A binding site that mixes hydrophobic side chains with acidic and polar ones poses a problem of balance. A binder gains by shielding the oily surface from water, but pays for any charge or hydrogen-bonding group that it buries without a partner. Here the site belongs to a bacterial DUF2442 domain-containing protein, and the binder is a nanobody. All structures and outcomes below are computed, not measured.

Target sequence: MNPRVKAVKARDDYKLEITFSNGEVGMYDCSPLLNFGVFTELKDKIYFQQARAAHGTVVWPHEQDICPDTSYLDSVKIKKSPNKSLQRTGTKSRASTEFCRSAK

Starting nanobody: QVQLVESGGGLVQAGGSLRLSCAASGSIFSIKAMGWYRQAPGKQRDFLAVISRNRVLGYADSVKGRFTISRDNAKNTAYLQMNSLKVEDTAVYYCAAQESEYTDDLYWGQGTQVTVSS

In silico complex, binder last:
């Protein structure tokens, strides 16, 4: 099971700095989303900066969210928090996982 | 230039399934993302799903759990698997492709009709 989003910070050029549940930190590029549907609202930099961690992924106020597996797999890892290998077992974010995968 | 051709539309009974295809040709190295939209008569074109070269990026809430976007890069083809179809899914379905990150321009296919009967 891929690590889930624990924290997020919006950065320049529509990138997100994401801290994952396993302590890894990655940079996720939102640029491929910006021309599609509900994600076009992310082009507003003030709105983009309202990204927050919820349900194991990144969400915005008007219910845009990123596939949680994709947020991890497509992030370029830049650092890992010191000696944090434990993942807290919590309630699975069922809705986020299922809407990003074909059957799950 | 990128050209997109949708296929796989047709008439299907409610509860049924249909798989749409979108074949891309032309300057295919420039395609960074592909998406599916639909437009019912008298309505605005609605976003459904978007996929990068190798991963699903997101779905519209209205189709989560029922529709799956996928992509076969060897065939330069995107797919939309539609399950548990409802009469309200009746629309013209359009494929879109992003060539440039610097503009809002998308390439569009001609559309394929999906009609769901009760």
């Amino acid at each position: 099971m891929n690590p889930r989003v624990k924290a997020v910070k919006a950065r320049d050029d529509y990138k997100l700095e994401i801290t994952f549940s396993n302590g890894e930190v990655g940079m996720y590029d939102c640029s491929p989303l910006l021309n599609f549907g509900v994600f076009t609202e992310l082009k507003d930099k003030i709105y983009f900066q309202q990204a927050r961690a919820a349900h194991g992924t990144v969400v915005w106020p008007h219910e845009q969210d990123i596939c949680p597996d994709t947020s991890y797999l497509d992030s370029v890892k830049i650092k890992k928090s010191p000696n944090k290998s434990l993942q807290r077992t919590g309630t699975k974010s069922r809705a986020s996982t299922e809407f990003c995968r074909s059957a799950k | 230039q990128v050209q997109l051709v949708e296929s796989g539309g047709g008439l299907v009974q409610a509860g049924g399934s249909l798989r749409l295809s979108c074949a891309a040709s032309g300057s295919i190295f420039s395609i960074k993302a592909m998406g599916w939209y639909r437009q019912a008569p008298g309505k605005q074109r609605d976003f459904l799903a978007v996929i990068s070269r190798n991963r699903v990026l997101g779905y519209a809430d209205s189709v989560k759990g029922r529709f799956t976007i996928s992509r076969d890069n060897a065939k330069n083809t995107a797919y939309l698997q539609m399950n548990s179809l409802k009469v309200e899914d009746t629309a013209v379905y359009y494929c879109a492709a992003q060539e440039s990150e610097y503009t809002d321009d998308l390439y569009w296919g001609q559309g394929t009709q999906v009609t769901v009967s009760s």

Residues are numbered sequentially along each chain, not by an antibody scheme. In the starting model, binder residues A33, F47, V50, Q98 and L106 surround target F36. In the binder's CDR2 loop, L57 forms a backbone hydrogen bond with target C67. Salt bridges link binder R55, K64 and D104 to target D74, D65 and K43, respectively. This nanobody is the initial working design, meaning the best so far, from which each new design is made and against which it is compared.

The first design, G35->K + Y59->H, is predicted to bind more weakly. Binder G35 in CDR1 just grazes target F36, while binder Y59 in CDR2 rests against target C100. The variant has no reliable pose, so its new contacts are unknown. A long, charged lysine may fit poorly where glycine sits beside an aromatic ring, though the smaller histidine could also contribute.

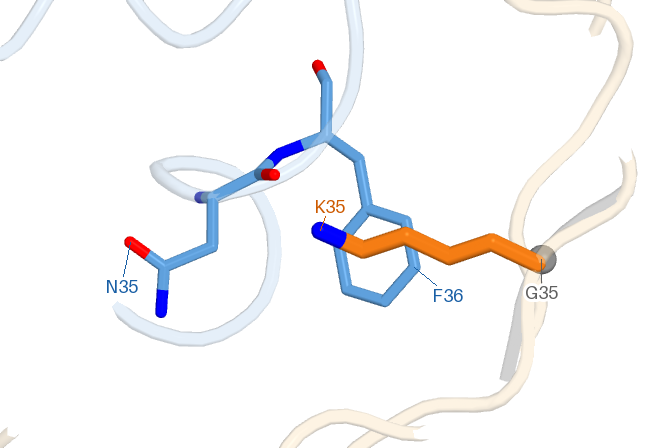
G35->K overlaid on the earlier pose near target N35 and F36, with the old side chain in gray, the new one in orange and target residues in blue. The close-ups each come from a single predicted structure, whose polar contacts are dashed; the description keeps to bonds found in a majority of the models.

V50->N + D104->L also weakens predicted binding. Binder V50 in CDR2 offers a hydrocarbon surface to target F36, and D104 in CDR3 pairs with target K43. The mutations put a polar amide at the oily contact and an oily group at the charged one. Either mismatch could explain why the model cannot place this variant with confidence.

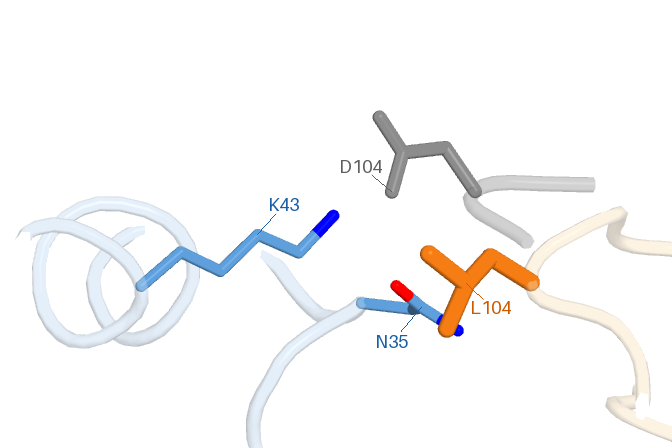
D104->L overlaid on the earlier pose, with target N35 and K43.

With R55->G + D104->N, the nanobody is again expected to bind more weakly. Binder R55 in CDR2 lies along target T70, L73 and D74. Glycine removes that side chain, and asparagine keeps the shape of binder D104 without its charge. No dependable pose emerges, but losing the salt bridges to target D74 and K43 together is a plausible cost.

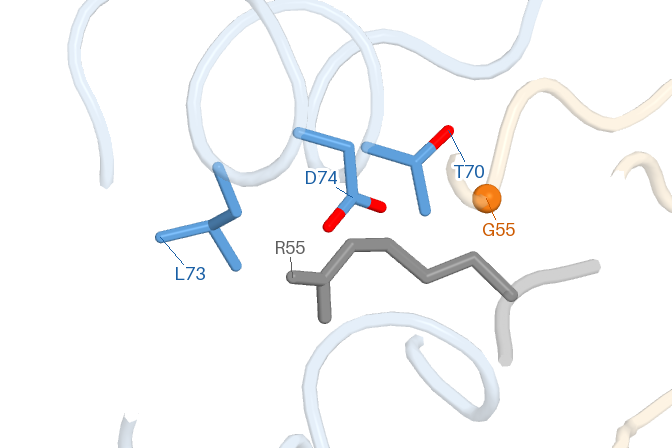
R55->G beside target T70, L73 and D74.

The design Y59->M + D104->I is predicted to bind more weakly than the start. Methionine substitutes a flexible chain for the ring that meets target C100, and isoleucine cannot answer the charge on target K43. The variant's placement is uncertain, and the effects of the two mutations cannot be separated.

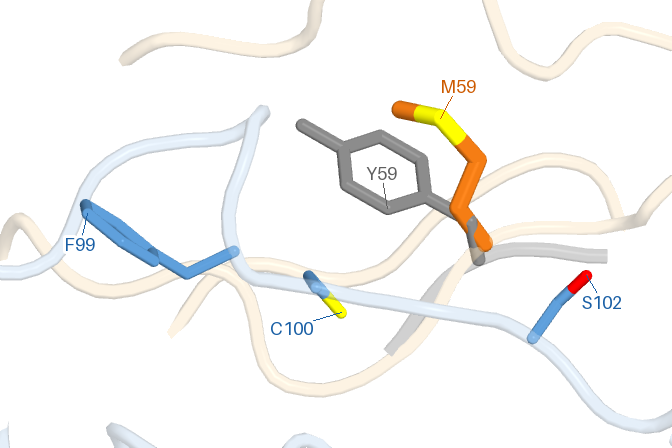
Y59->M near target F99, C100 and S102.

For S52->L + D104->S, the prediction is weaker binding. Binder S52 in CDR2 only brushes target D74, an acid that is an unpromising neighbor for a bulky leucine. Serine keeps binder position 104 polar but cannot form its salt bridge to target K43. Both explanations are inferred from the old contacts, since the new complex is poorly defined.

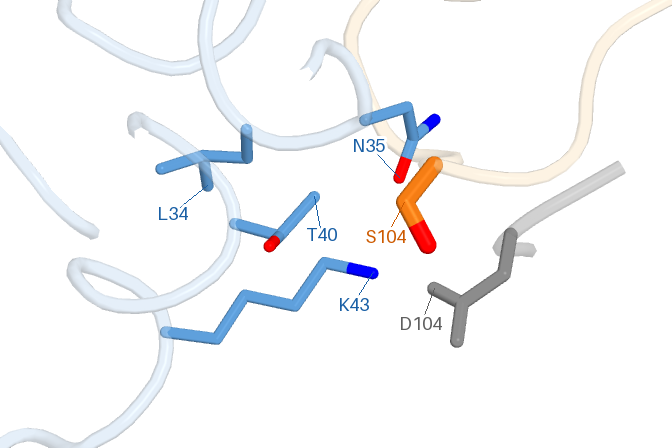
D104->S overlaid on the earlier pose, with target L34, N35, T40 and K43.

D104->E + L106->P is modelled to bind more weakly. Glutamate preserves the negative charge facing target K43, although on a longer arm. Proline removes the CDR3 leucine that leans on target F36 and also restricts the backbone, which may distort the loop. With no trustworthy pose, this pair does not tell us whether glutamate alone would be tolerated.

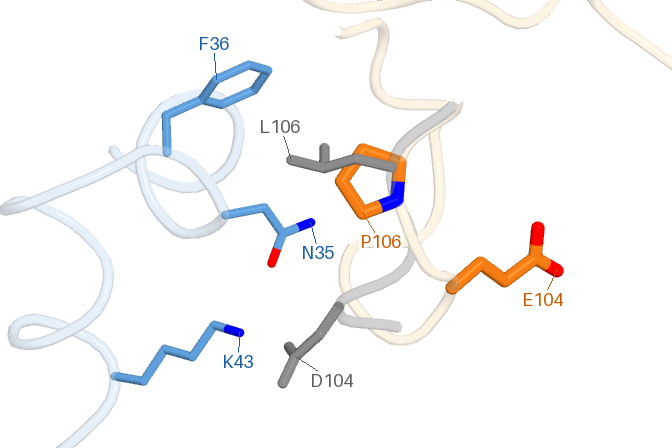
D104->E + L106->P overlaid on the earlier pose, with target N35, F36 and K43.

Combining G35->E + T103->Y gives weaker computed binding and no settled pose. The original contacts are faint, binder G35 with target F36 and binder T103, in CDR3, with target N35. Both mutations add bulk. Designs with either charge at binder position 35 fare poorly, which may reflect crowding or the cost of burying any charge there.

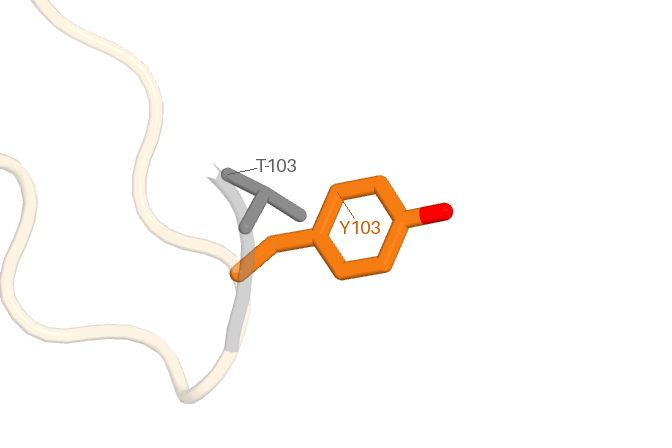
T103->Y overlaid on the earlier pose, with no target residue close enough to draw.

Next, R55->Y + L106->I is predicted to bind more weakly. Tyrosine is large enough to cover target T70 and L73 as arginine does, but it has no positive charge for target D74. Isoleucine branches closer to the backbone than leucine and may meet target F36 differently. These remain possibilities, because the variant cannot be placed reliably.

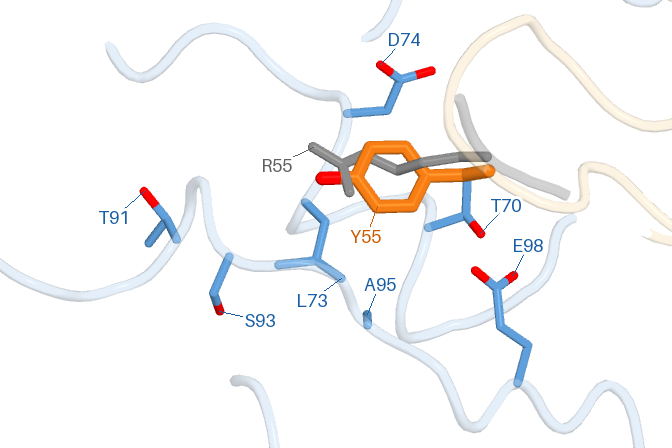
R55->Y with target T70, L73, D74 and E98 among the surrounding residues.

N54->D + E101->D leaves predicted binding about the same. Neither binder N54 in CDR2 nor E101 in CDR3 has a consistent partner on the target. Afterwards, binder D54 makes only a glancing contact with target T97, and binder D101 still has none. Small changes at such peripheral positions appear to matter little, and the starting nanobody remains the working design.

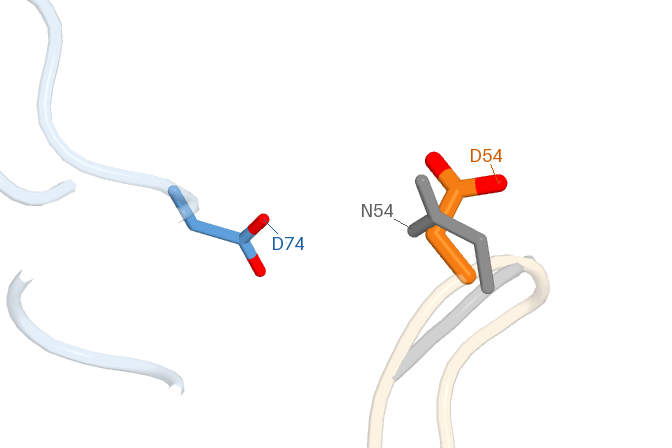
N54->D near target D74.

A33->Y + T103->I is expected to bind more weakly. Binder A33 in CDR1 sets its methyl group directly against target F36, so there may be little room for a tyrosine ring. Isoleucine also removes the hydroxyl of binder T103, near the polar target N35. The new pose is uncertain, and either mutation could be responsible.

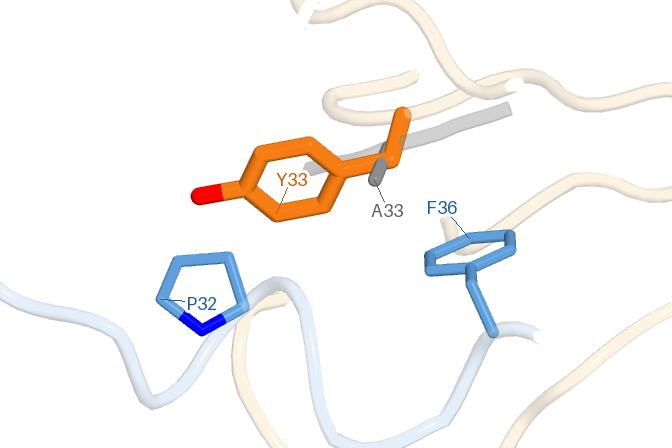
A33->Y beside target P32 and F36.

Predicted binding is weaker for V50->M + R55->I, which yields no convincing pose. Methionine keeps binder position 50 hydrophobic, but its longer chain may not fit against target F36 as compact valine does. Isoleucine at binder position 55 gives up the salt bridge to target D74, another possible cost.

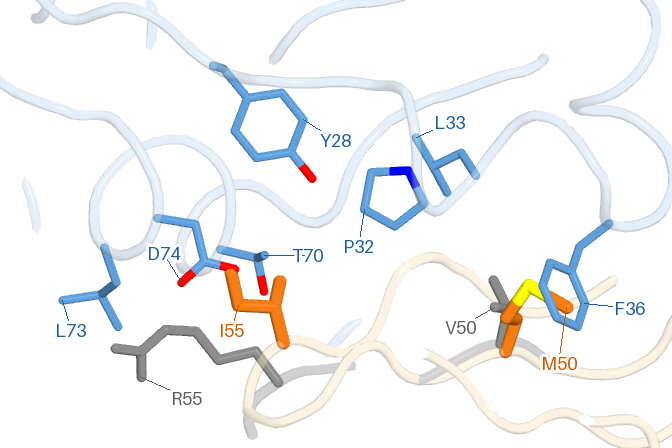
V50->M + R55->I overlaid on the earlier pose, with target residues including L33, F36, T70, L73 and D74.

The design I28->D + V56->L is predicted to bind far more tightly. Binder position 28 in CDR1 has no lasting contact with the target before or after. Binder V56 in CDR2 contributes only a backbone hydrogen bond to target T70, whereas L56 nestles among target Y28, C30, L33, I66 and P68. Leucine reaches one carbon farther than valine, which seems to suit this largely hydrophobic pocket. The contacts point to it as the likelier source of the gain, although neither mutation is tested alone.

The pose also shifts. Binder A33 gains a contact with target P32, and binder V50 with target L33. Binder R55 no longer lies along target T70, L73 and D74, and its backbone now hydrogen-bonds to that of target D69. Both mutations are carried forward in the new working design.

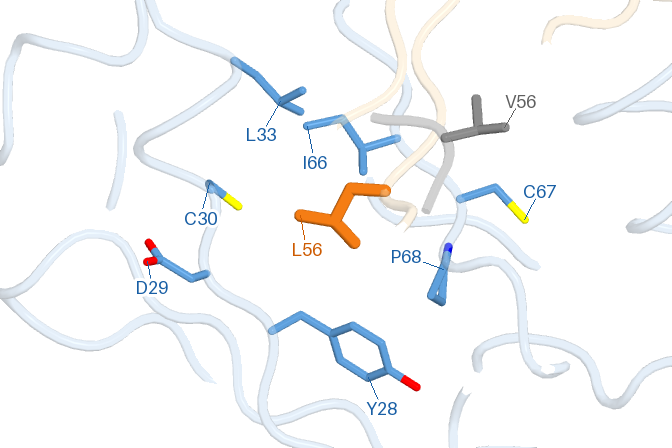
V56->L with the old binder overlaid on the new pose, among target residues including Y28, C30, L33, I66 and P68.

Adding L57->I + D105->S tightens predicted binding further. Binder I57 keeps the main-chain hydrogen bond to target C67 but drops the leucine's contact with target D69. In CDR3, binder D105 has no regular partner, and S105 only skims target N35. These small differences do not explain the gain. Isoleucine's general preference for an extended backbone might help it pair with the target strand, but the removal of a charge could matter too. Both mutations join the working design.

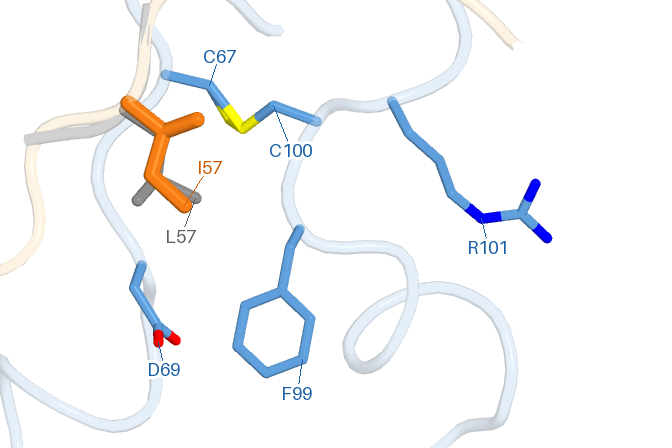
L57->I near target C67, D69, F99, C100 and R101.

With R55->G + Q98->E, predicted binding is essentially unchanged. Glycine loses the arginine's packing against target D69 and Y72 but retains the backbone hydrogen bond to D69. Binder E98 in CDR3, like Q98, hydrogen-bonds to target N35 and rests on target F36, and it adds a contact with target P32. The arginine may be more dispensable here than at the start because it no longer pairs with target D74, though a loss and a gain could also be cancelling. Neither mutation is kept.

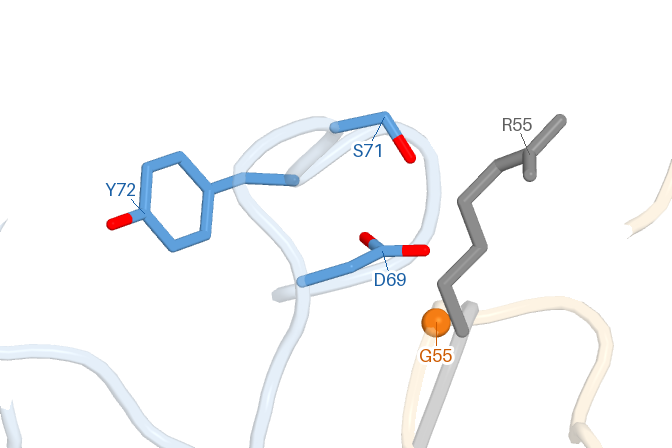
R55->G beside target D69, S71 and Y72.

A33->K + T103->V is predicted to bind far more weakly. In the working design, binder A33 fits against target P32 and F36, a nonpolar spot that probably has neither room nor a partner for lysine. Binder T103 makes a backbone hydrogen bond to target N35, which valine could in principle retain, but the new pose is too uncertain to tell. Both designs that enlarge binder position 33 also replace T103, so crowding remains an inference.

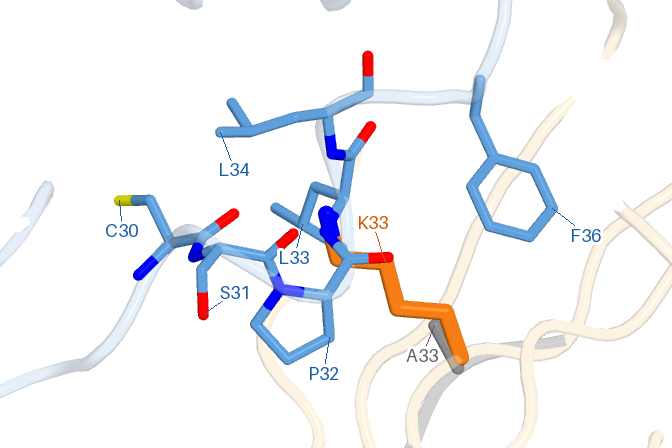
A33->K overlaid on the earlier pose, with target residues including P32, L33 and F36.

For V50->I + Y59->N, computed binding is much weaker, and the pose is unresolved. Binder V50 now sits against target L33, F36 and F39, where even one extra carbon might be too much. Binder Y59 has only light contact with target F39, D65 and F99, yet every design that replaces it loses ground. Its ring may matter in a way that the contacts do not show.

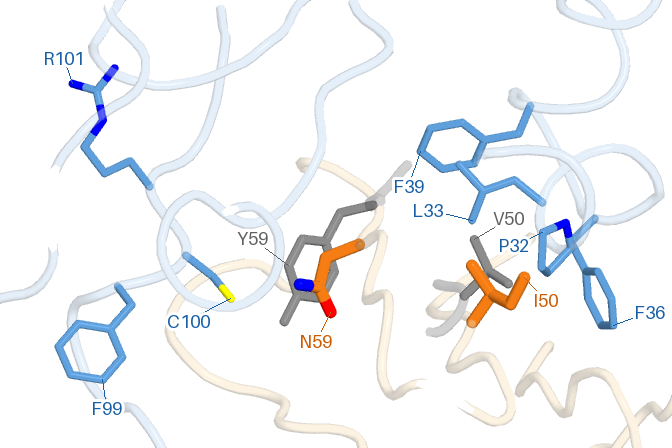
V50->I + Y59->N with target residues including L33, F36, F39 and F99.

R53->N + L56->S is expected to bind far more weakly. Binder R53 in CDR2 has no persistent target contact, while binder L56 occupies the pocket of target Y28, C30, L33, I66 and P68. A short, polar serine would probably leave much of that surface uncovered. The variant has no reliable pose and carries two mutations, but the outcome agrees with the idea that this leucine is an anchor.

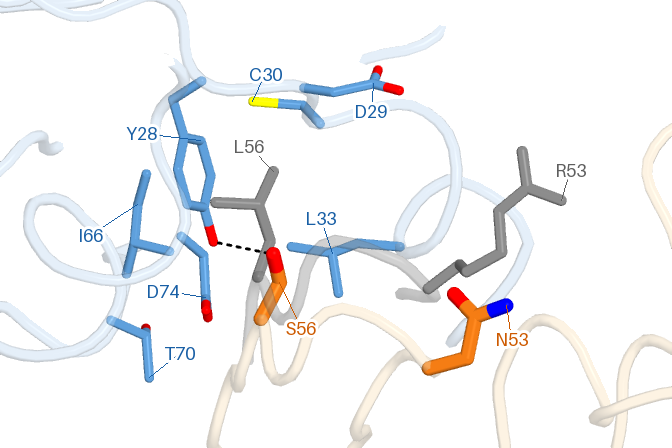
R53->N + L56->S with target residues including Y28, C30, L33, I66 and D74.

The best design overall carries I28->D + V56->L + L57->I + D105->S. It is predicted to bind far more tightly than the starting nanobody, with moderate confidence in the modelled interface.

Final nanobody: QVQLVESGGGLVQAGGSLRLSCAASGSDFSIKAMGWYRQAPGKQRDFLAVISRNRLIGYADSVKGRFTISRDNAKNTAYLQMNSLKVEDTAVYYCAAQESEYTDSLYWGQGTQVTVSS

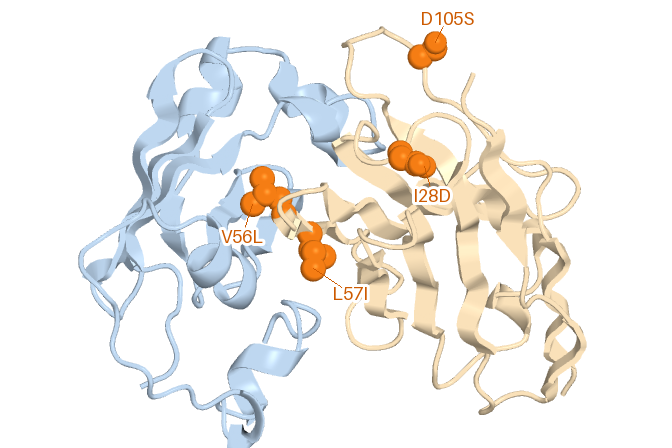
The whole final complex, with the target in pale blue, the binder in pale orange and the side chains that differ from the start as orange spheres.

Against this target, the predictions favor a binder that engages two neighboring hydrophobic features. One is the pocket of target Y28, C30, L33, I66 and P68, which appears best served by leucine at binder position 56 among the residues tried. The other is target F36, enclosed by a small A33, a compact V50, an aromatic F47, and Q98 and L106 of the binder. Around them, backbone hydrogen bonds tie binder positions 55, 57 and 103 to target D69, C67 and N35. From the binder's framework, Y37 hydrogen-bonds to the backbone of target G37, and K64 supplies a positive charge for target D65.

The predictions disfavor designs with bulk or charge at binder positions 33 and 35, a polar or larger residue at 50, a small polar one at 56, or a replacement for Y59 or L106. Replacing binder D104 also accompanies weaker predicted binding in the starting pose, although its salt bridge is absent from the final interface. Because the mutations come in pairs, each of these cautions is provisional. There seems to be more freedom at binder positions 54 and 101, and at 55 once the pocket is filled.